# Varying a Minibinder Against Darcynin

The target was darcynin, a bacterial protein, and the sequence used may represent a single domain of it.

Target sequence: MTTTKQLNHVYFMLVKTTVIWLRLTPKERFKFLETTISPILKKHRSVKMRFFDSEAFSGHFTDVLMWETSEVKDYQFLVEELRETLFWGTYFEIVEIVPSIENAYALYYEVEPLSAA

The binder was a helical miniprotein of 94 residues.

Starting sequence: SNEKRIKRAREIMEELRKKLKDPKAREYLEKAMRLAEEYVKTKSKKVAEEIYETLMKAAERLFELRKEGDEEASELIRSVLMAAHLIKDIIESQ

The predicted pose of the binder on its target:
Amino acid sequence: MTTTKQLNHVYFMLVKTTVIWLRLTPKERFKFLETTISPILKKHRSVKMRFFDSEAFSGHFTDVLMWETSEVKDYQFLVEELRETLFWGTYFEIVEIVPSIENAYALYYEVEPLSAA
Amino acid sequence: SNEKRIKRAREIMEELRKKLKDPKAREYLEKAMRLAEEYVKTKSKKVAEEIYETLMKAAERLFELRKEGDEEASELIRSVLMAAHLIKDIIESQ
Repeated sequence: MTTTKQLNHVYFMLVKTTVIWLRLTPKERFKFLETTISPILKKHRSVKMRFFDSEAFSGHFTDVLMWETSEVKDYQFLVEELRETLFWGTYFEIVEIVPSIENAYALYYEVEPLSAA
Repeated sequence: SNEKRIKRAREIMEELRKKLKDPKAREYLEKAMRLAEEYVKTKSKKVAEEIYETLMKAAERLFELRKEGDEEASELIRSVLMAAHLIKDIIESQ
């Protein structure tokens, strides 16, 4: 098997809580995450997600969801399922999705990435 | 597809009609159901927008009833929002 370098595709999904989300009780928010979002994340284990609070730093969005995968199609399949839930557009506005490739410059030129410790 | 989305939204609205008791919320729901019939015939984006707005008014009424302690109304909020979400998908696909 030849060793090839895989790209790490990273999607920064900028979202903003809606008035509807803010009107939910903490119990209702937890229930939604556990019964709707968590199962989607568990089903698509090849896509990792990190959640960042950003409300203090931006007036345009409240949070950043960072999605990572080595296969673009896995992100696409996860998003298709996510779009069918109240997350997409009812509880959270999808403000922007910024597609990225981690350290693409370093990979192309075969040098050490800036982020290497 | 939009045909599947409107069919599912209408099914949700029909189930809501069986359970929803508040006269004001029912008025919004029945208006949304009549508009949904018009959407099937016309495929008008403007009609879809009216369905969405009307369903959101029903949701707002149910939120008010929840604040007053109406648990039956509170249990129906998610279904109304789901119907509205399907209509929003139709609007955004056009």

The site on darcynin drew on two stretches of chain, each part helix and part loop. One contributed Ile20, Arg23, Leu24, Thr25, Glu28, Phe32 and Thr36, and the other Arg83, Glu84, Thr85, Leu86, Trp88, Gly89, Thr90 and Tyr91. The binder faced this mixture of nonpolar, polar and charged groups mainly with its third and fourth helices.

All structures and binding outcomes described here were predicted by computation, and none was measured. Each round was compared with the parent sequence, meaning the best design up to that point.

## Round 1: Leu81 to Phe

Binder Leu81, on helix 4, rested against target Ile20 and Leu86. Its mutation to phenylalanine was disfavored by the calculation, and leucine stayed. The variant could not be placed reliably on the target, so its contacts were unknown. The larger, rigid ring may have fitted the space poorly.

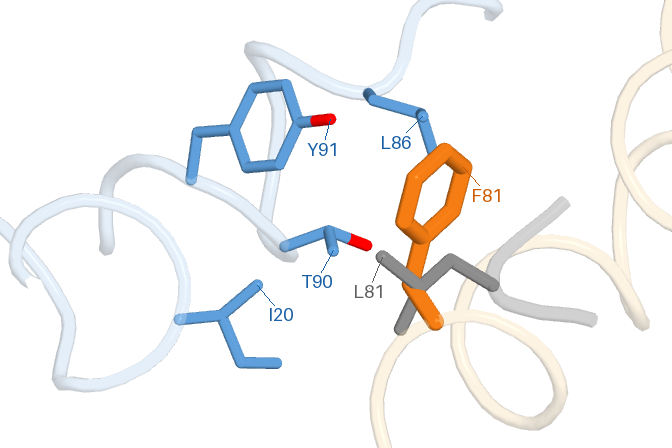
Leu81 to Phe is shown beside target Ile20, Leu86, Thr90 and Tyr91, with the old side chain gray, the new one orange and target residues blue. The close-ups each come from a single predicted structure, whose polar contacts are dashed; the description keeps to bonds found in a majority of the models.

## Round 2: Arg66 to Lys and His85 to Phe

Binder Arg66, on helix 3, formed a salt bridge with target Glu28. Binder His85, on helix 4, touched target Leu86 and hydrogen-bonded to the backbone of Arg83. The variant with lysine and phenylalanine in their places was inferior by the score and had no dependable binding arrangement. Phenylalanine lacks histidine's hydrogen-bonding nitrogens and lysine has less reach than arginine, so either mutation could have been responsible.

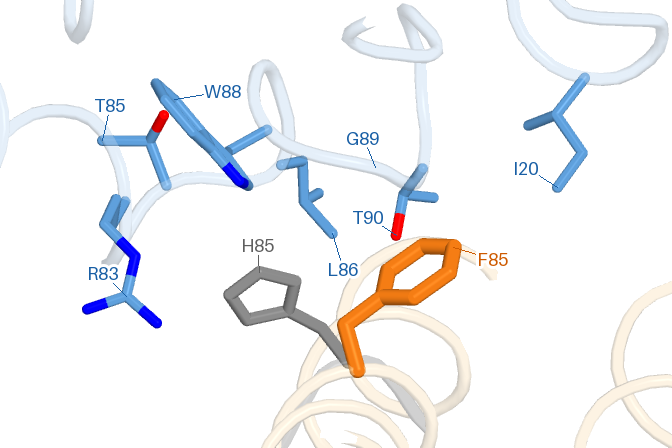
His85 to Phe is shown near target Arg83, Thr85, Leu86 and Thr90, with the variant laid onto the earlier design's pose.

## Round 3: Arg78 to Glu

On helix 4, binder Arg78 hydrogen-bonded to target Thr36 and lay against Leu86. Reversing its charge with glutamate proved superior by the score, and this variant became the parent sequence.

Glu78 gave up the hydrogen bond but still touched target Leu86, while binder Leu81 gained contact with target Tyr91. The shorter side chain may have let helix 4 settle more snugly onto this nonpolar patch.

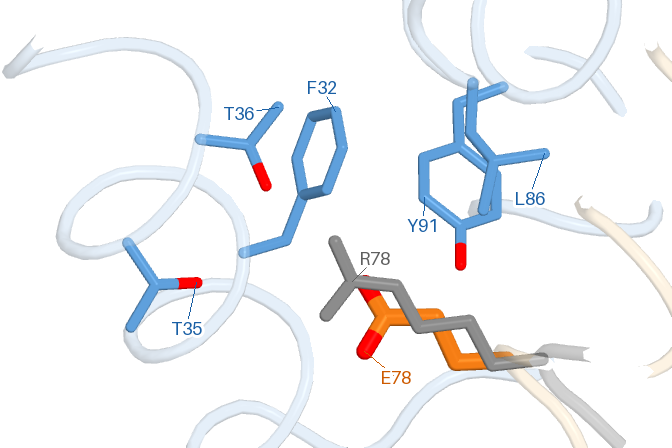
Arg78 to Glu is shown with target Phe32, Thr36, Leu86 and Tyr91.

## Round 4: Arg5 to Lys

Binder Arg5, on helix 1, only grazed target Glu84. Lysine, which has the same charge, left the score about level and was not adopted.

Lys5 made no lasting contact. Elsewhere, binder Asp89 gained a salt bridge with target Arg83, while binder Ser74, Leu81 and His85 lost their respective contacts with target Glu28, Tyr91 and Thr85. These shifts may have offset one another.

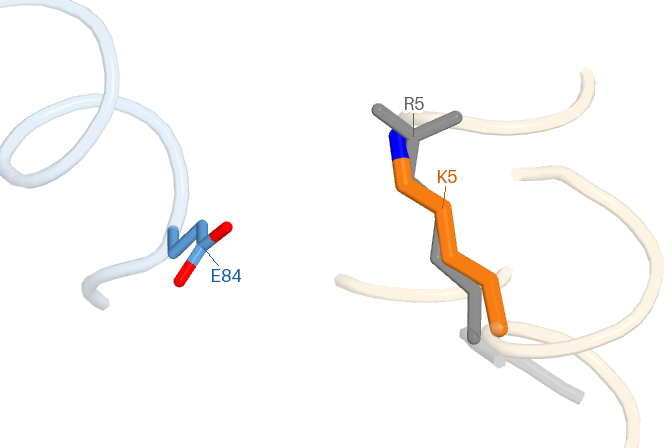
Arg5 to Lys is shown with target Glu84.

## Round 5: Phe63 to Leu

The ring of binder Phe63, on helix 3, lay against target Arg23 and Leu24. The calculation strongly disfavored leucine in its place.

Leu63 still touched target Arg23 but no longer reached Leu24. Binder His85 also lost hydrogen bonds to target Thr90 and the Thr85 backbone, although binder Leu81 gained contact with Thr90. Nonpolar character alone seemed insufficient, perhaps because a broad, flat ring was needed to cover both Arg23 and Leu24.

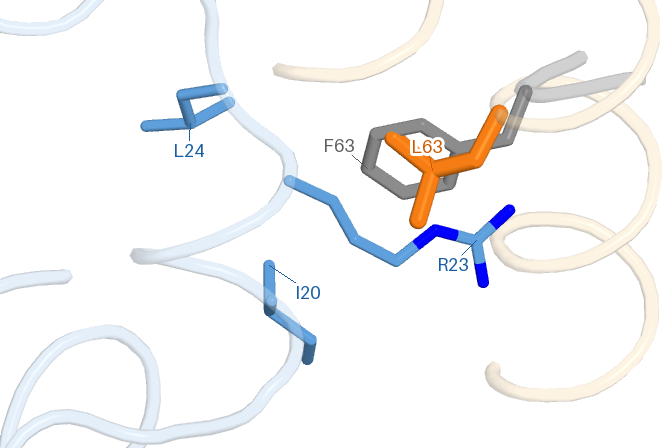
Phe63 to Leu is shown beside target Ile20, Arg23 and Leu24.

## Round 6: Met56 to Val

Binder Met56, on helix 3, made light contact with target Ile20. With valine there, the design was inferior by the score. Val56 had no stable contact with darcynin, suggesting that its short, branched side chain could not span the gap that flexible methionine had crossed.

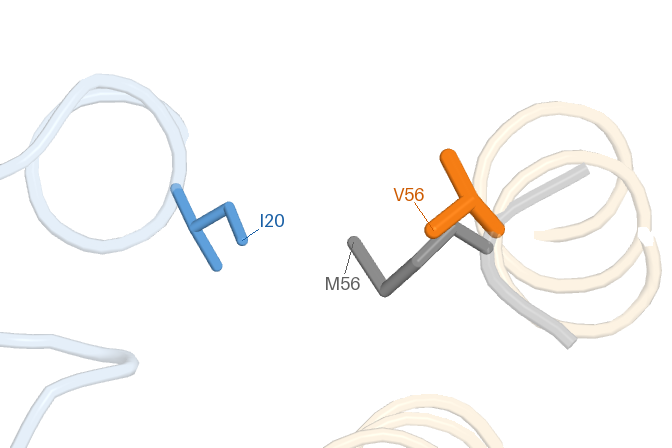
Met56 to Val is shown with target Ile20.

## Round 7: Leu81 to Val and Met82 to Ser

Binder Leu81 touched target Ile20, Leu86 and Tyr91, and its helix 4 neighbor Met82 also leaned on Leu86. Mutating them to valine and serine was heavily disfavored by the calculation, and no trustworthy complex emerged. Both mutations reduced nonpolar bulk and probably left target Leu86 poorly covered, but their effects could not be separated.

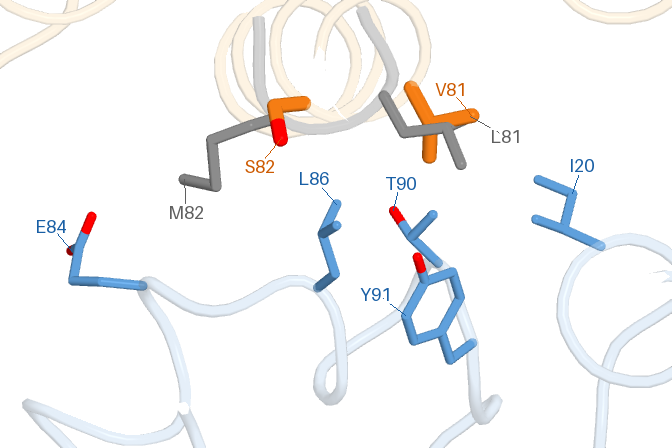
Leu81 to Val and Met82 to Ser are shown with target Ile20, Glu84, Leu86 and Tyr91.

## Round 8: Phe63 to Glu and Arg66 to Tyr

Binder Phe63 covered target Arg23 and Leu24, while binder Arg66 paired with target Glu28 and hydrogen-bonded to the Arg23 backbone. Glutamate and tyrosine at these positions gave a design that was far inferior by the score. Its position on the target was uncertain. Losing the ring at 63, adding a bulky one at 66, or both may have upset the fit of helix 3.

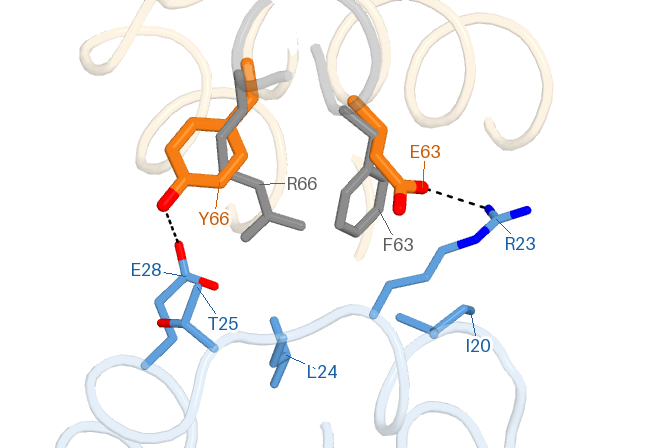
Phe63 to Glu and Arg66 to Tyr are shown near target Arg23, Leu24 and Glu28.

## Round 9: Arg10 to Lys and Glu60 to Ala

Binder Arg10, on helix 1, had no regular partner on darcynin, whereas Glu60, on helix 3, formed a salt bridge with target Arg23. The calculation disfavored their joint mutation to lysine and alanine.

Lys10 likewise found no partner, and Ala60 only brushed target Arg23. The missing salt bridge was the likelier cause, although neither mutation was tested alone.

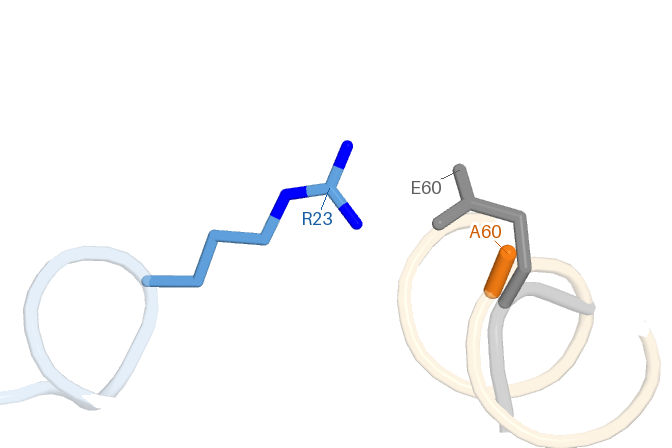
Glu60 to Ala is shown with target Arg23.

## Round 10: Arg66 to Glu and Leu81 to His

Binder Arg66 engaged target Glu28 and the Arg23 backbone, and binder Leu81 sat among target Ile20, Leu86 and Tyr91. Glutamate at 66 together with histidine at 81 was favored by the calculation, and both entered the parent sequence.

His81 kept leucine's packing partners and added a hydrogen bond to target Tyr91, which a phenylalanine or valine side chain could not supply. Glu66 lost arginine's bonds and sat near the like charge of target Glu28. The new hydrogen bond offered a plausible explanation, but this round could not assign credit to either mutation.

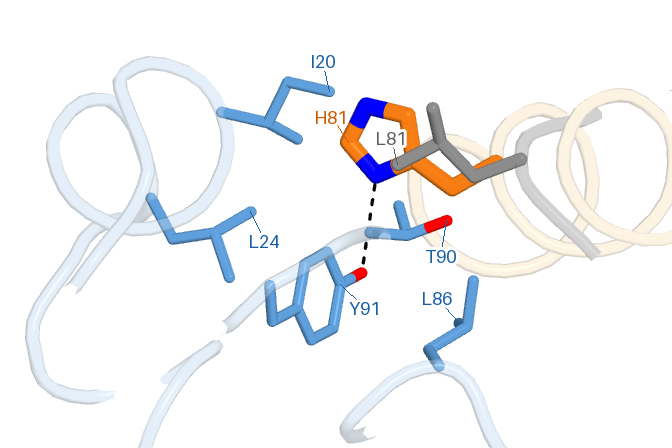
Leu81 to His is shown among target Ile20, Leu86, Thr90 and Tyr91.

## Round 11: Met82 to Asn

Binder Met82 lay against target Leu86. Asparagine at this position was markedly inferior by the score. Asn82 still touched Leu86, so the contacts alone did not explain the drop. A short, polar amide may have been a poor partner for leucine, since burying it sacrifices hydrogen bonds to water.

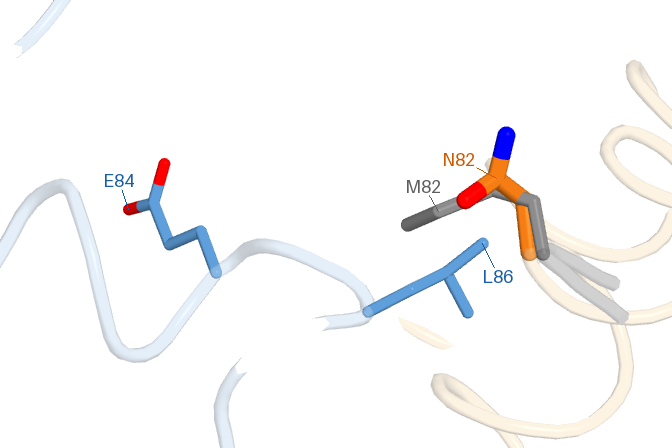
Met82 to Asn is shown beside target Glu84 and Leu86.

## Round 12: Lys67 to Asp

Binder Lys67, on helix 3, made no sustained contact with darcynin. The calculation favored its mutation to aspartate, which was carried into the parent sequence. Asp67 formed a salt bridge with target Arg23. Exchanging a positive charge for a negative one near that arginine probably brought an idle position into the interface.

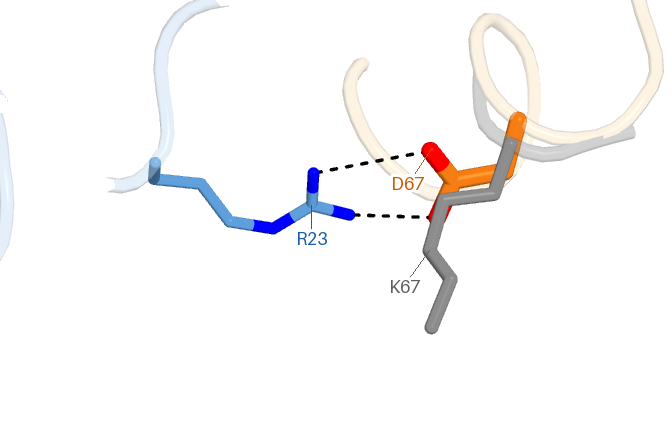
Lys67 to Asp is shown with target Arg23.

## Round 13: Phe63 to Asp

Binder Phe63 still rested on target Arg23 and Leu24. Replacing it with aspartate gave a variant inferior by the score. Asp63 touched Arg23 and formed a salt bridge with it, but lost Leu24. The charge pair apparently made up for only part of the ring's packing.

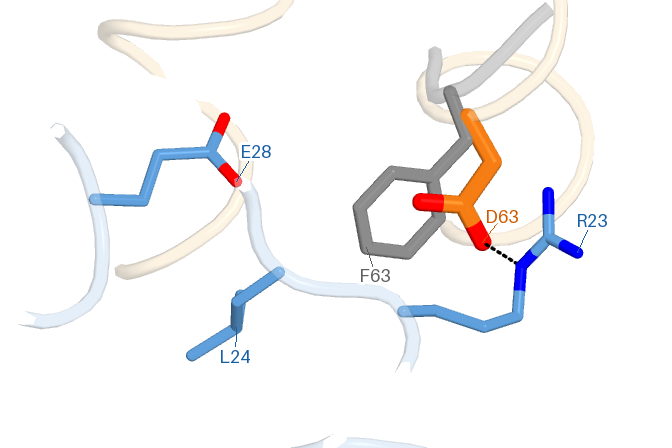
Phe63 to Asp is shown near target Arg23, Leu24 and Glu28.

## Round 14: Ala58 to Leu and Asp89 to Leu

Neither binder Ala58, on helix 3, nor Asp89, on helix 4, consistently touched the target. Mutating both to leucine was roughly neutral in the calculation, and the parent sequence was retained.

Leu58 gained no lasting contact, while Leu89 met target Glu84. Binder Arg5 also formed a salt bridge with Glu84, and binder His85 packed against target Thr85. Added contacts thus did not guarantee stronger predicted binding.

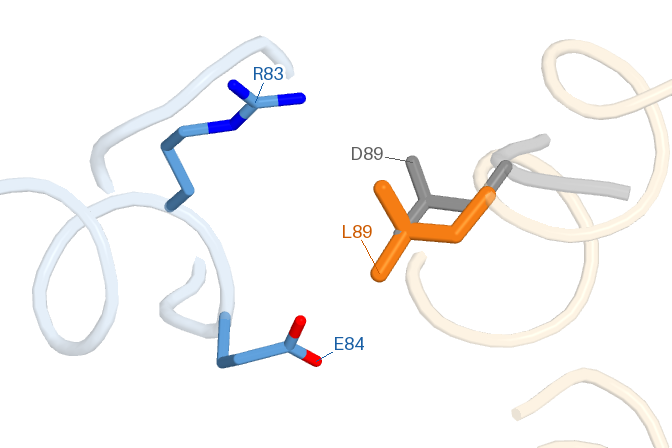
Asp89 to Leu is shown with target Arg83 and Glu84.

## Round 15: Glu66 to Arg

Binder Glu66 lay close to target Glu28, another negative charge. Restoring the starting arginine was disfavored by the calculation.

Arg66 regained its salt bridge with target Glu28 and its hydrogen bond to the Arg23 backbone. However, binder Asp67 lost its salt bridge with Arg23, and binder His81 lost both packing and hydrogen bonding with target Tyr91. In this parent sequence, arginine seemed to buy its own contacts at the expense of more useful ones.

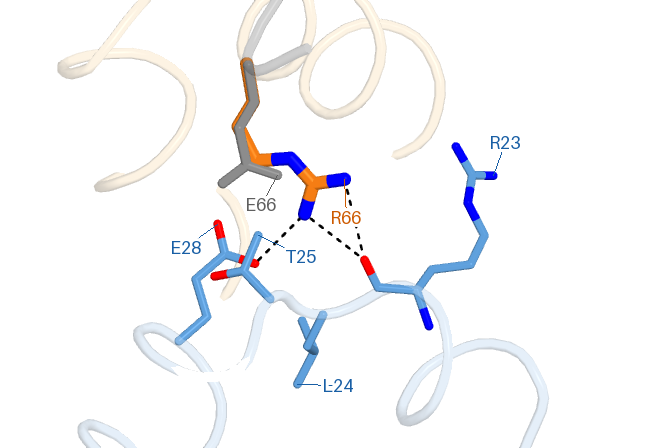
Glu66 to Arg is shown beside target Arg23, Leu24, Thr25 and Glu28.

## Round 16: Phe63 to Ala

Binder Phe63, in contact with target Arg23 and Leu24, was trimmed to alanine. By the score, the result was far inferior.

Ala63 offered only a hydrogen bond from its backbone to target Arg23. Binder Met56 and His81 parted from target Ile20 and Tyr91, respectively. Binder His85 gained hydrogen bonds to the target backbone at Arg83 and Trp88, and binder Arg5 approached the like charge of Arg83. Such widespread changes suggested that the ring had helped to position the whole binder.

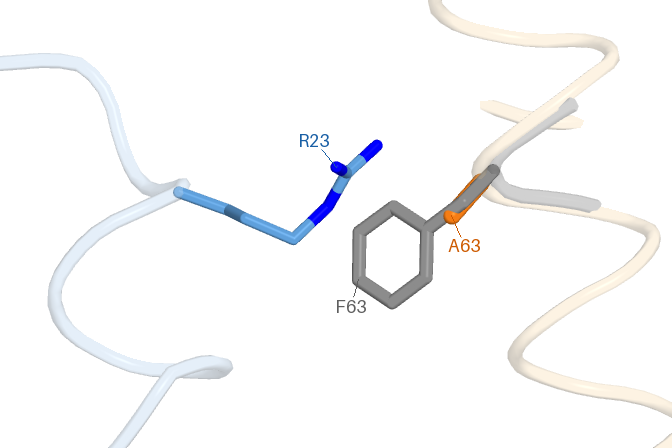
Phe63 to Ala is shown with target Arg23, with the old binder laid onto the new pose.

## The resulting design

The best design came from round 12 and combined Arg66 to Glu, Lys67 to Asp, Arg78 to Glu and Leu81 to His. It was far superior to the starting sequence by the score, and its interface was predicted with confidence.

Final sequence: SNEKRIKRAREIMEELRKKLKDPKAREYLEKAMRLAEEYVKTKSKKVAEEIYETLMKAAERLFELEDEGDEEASELIESVHMAAHLIKDIIESQ

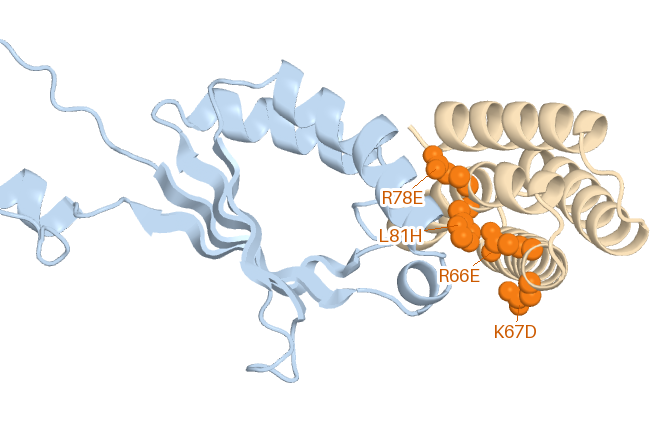
The whole final complex is shown with the target pale blue, the binder pale orange and the side chains that differ from the start as orange spheres.

## What darcynin asked of a binder

On binder helix 3, the predictions favored phenylalanine at 63, spanning target Arg23 and Leu24, and a long nonpolar residue such as methionine at 56, reaching target Ile20. They also favored an acid at 67, and probably at 60, to complement target Arg23. With Asp67 and His81 present, glutamate was preferred to arginine at 66 despite the nearby target Glu28.

On binder helix 4, the predictions favored surrounding target Leu86 with Glu78, His81, Met82 and His85. Both histidines combined packing with hydrogen bonding, His81 to target Tyr91 and His85 to target Thr90 and the Thr85 backbone, although neither histidine's contribution was isolated. Binder Ser74 and Lys88, which were never varied, added hydrogen bonds to target Glu28 and the Gly89 backbone, respectively.

The predictions argued against smaller or acidic residues at binder position 63, valine at 56, phenylalanine at 81 and short polar residues at 82. They also warned against gaining a salt bridge at the cost of packing on target Leu24 or Tyr91.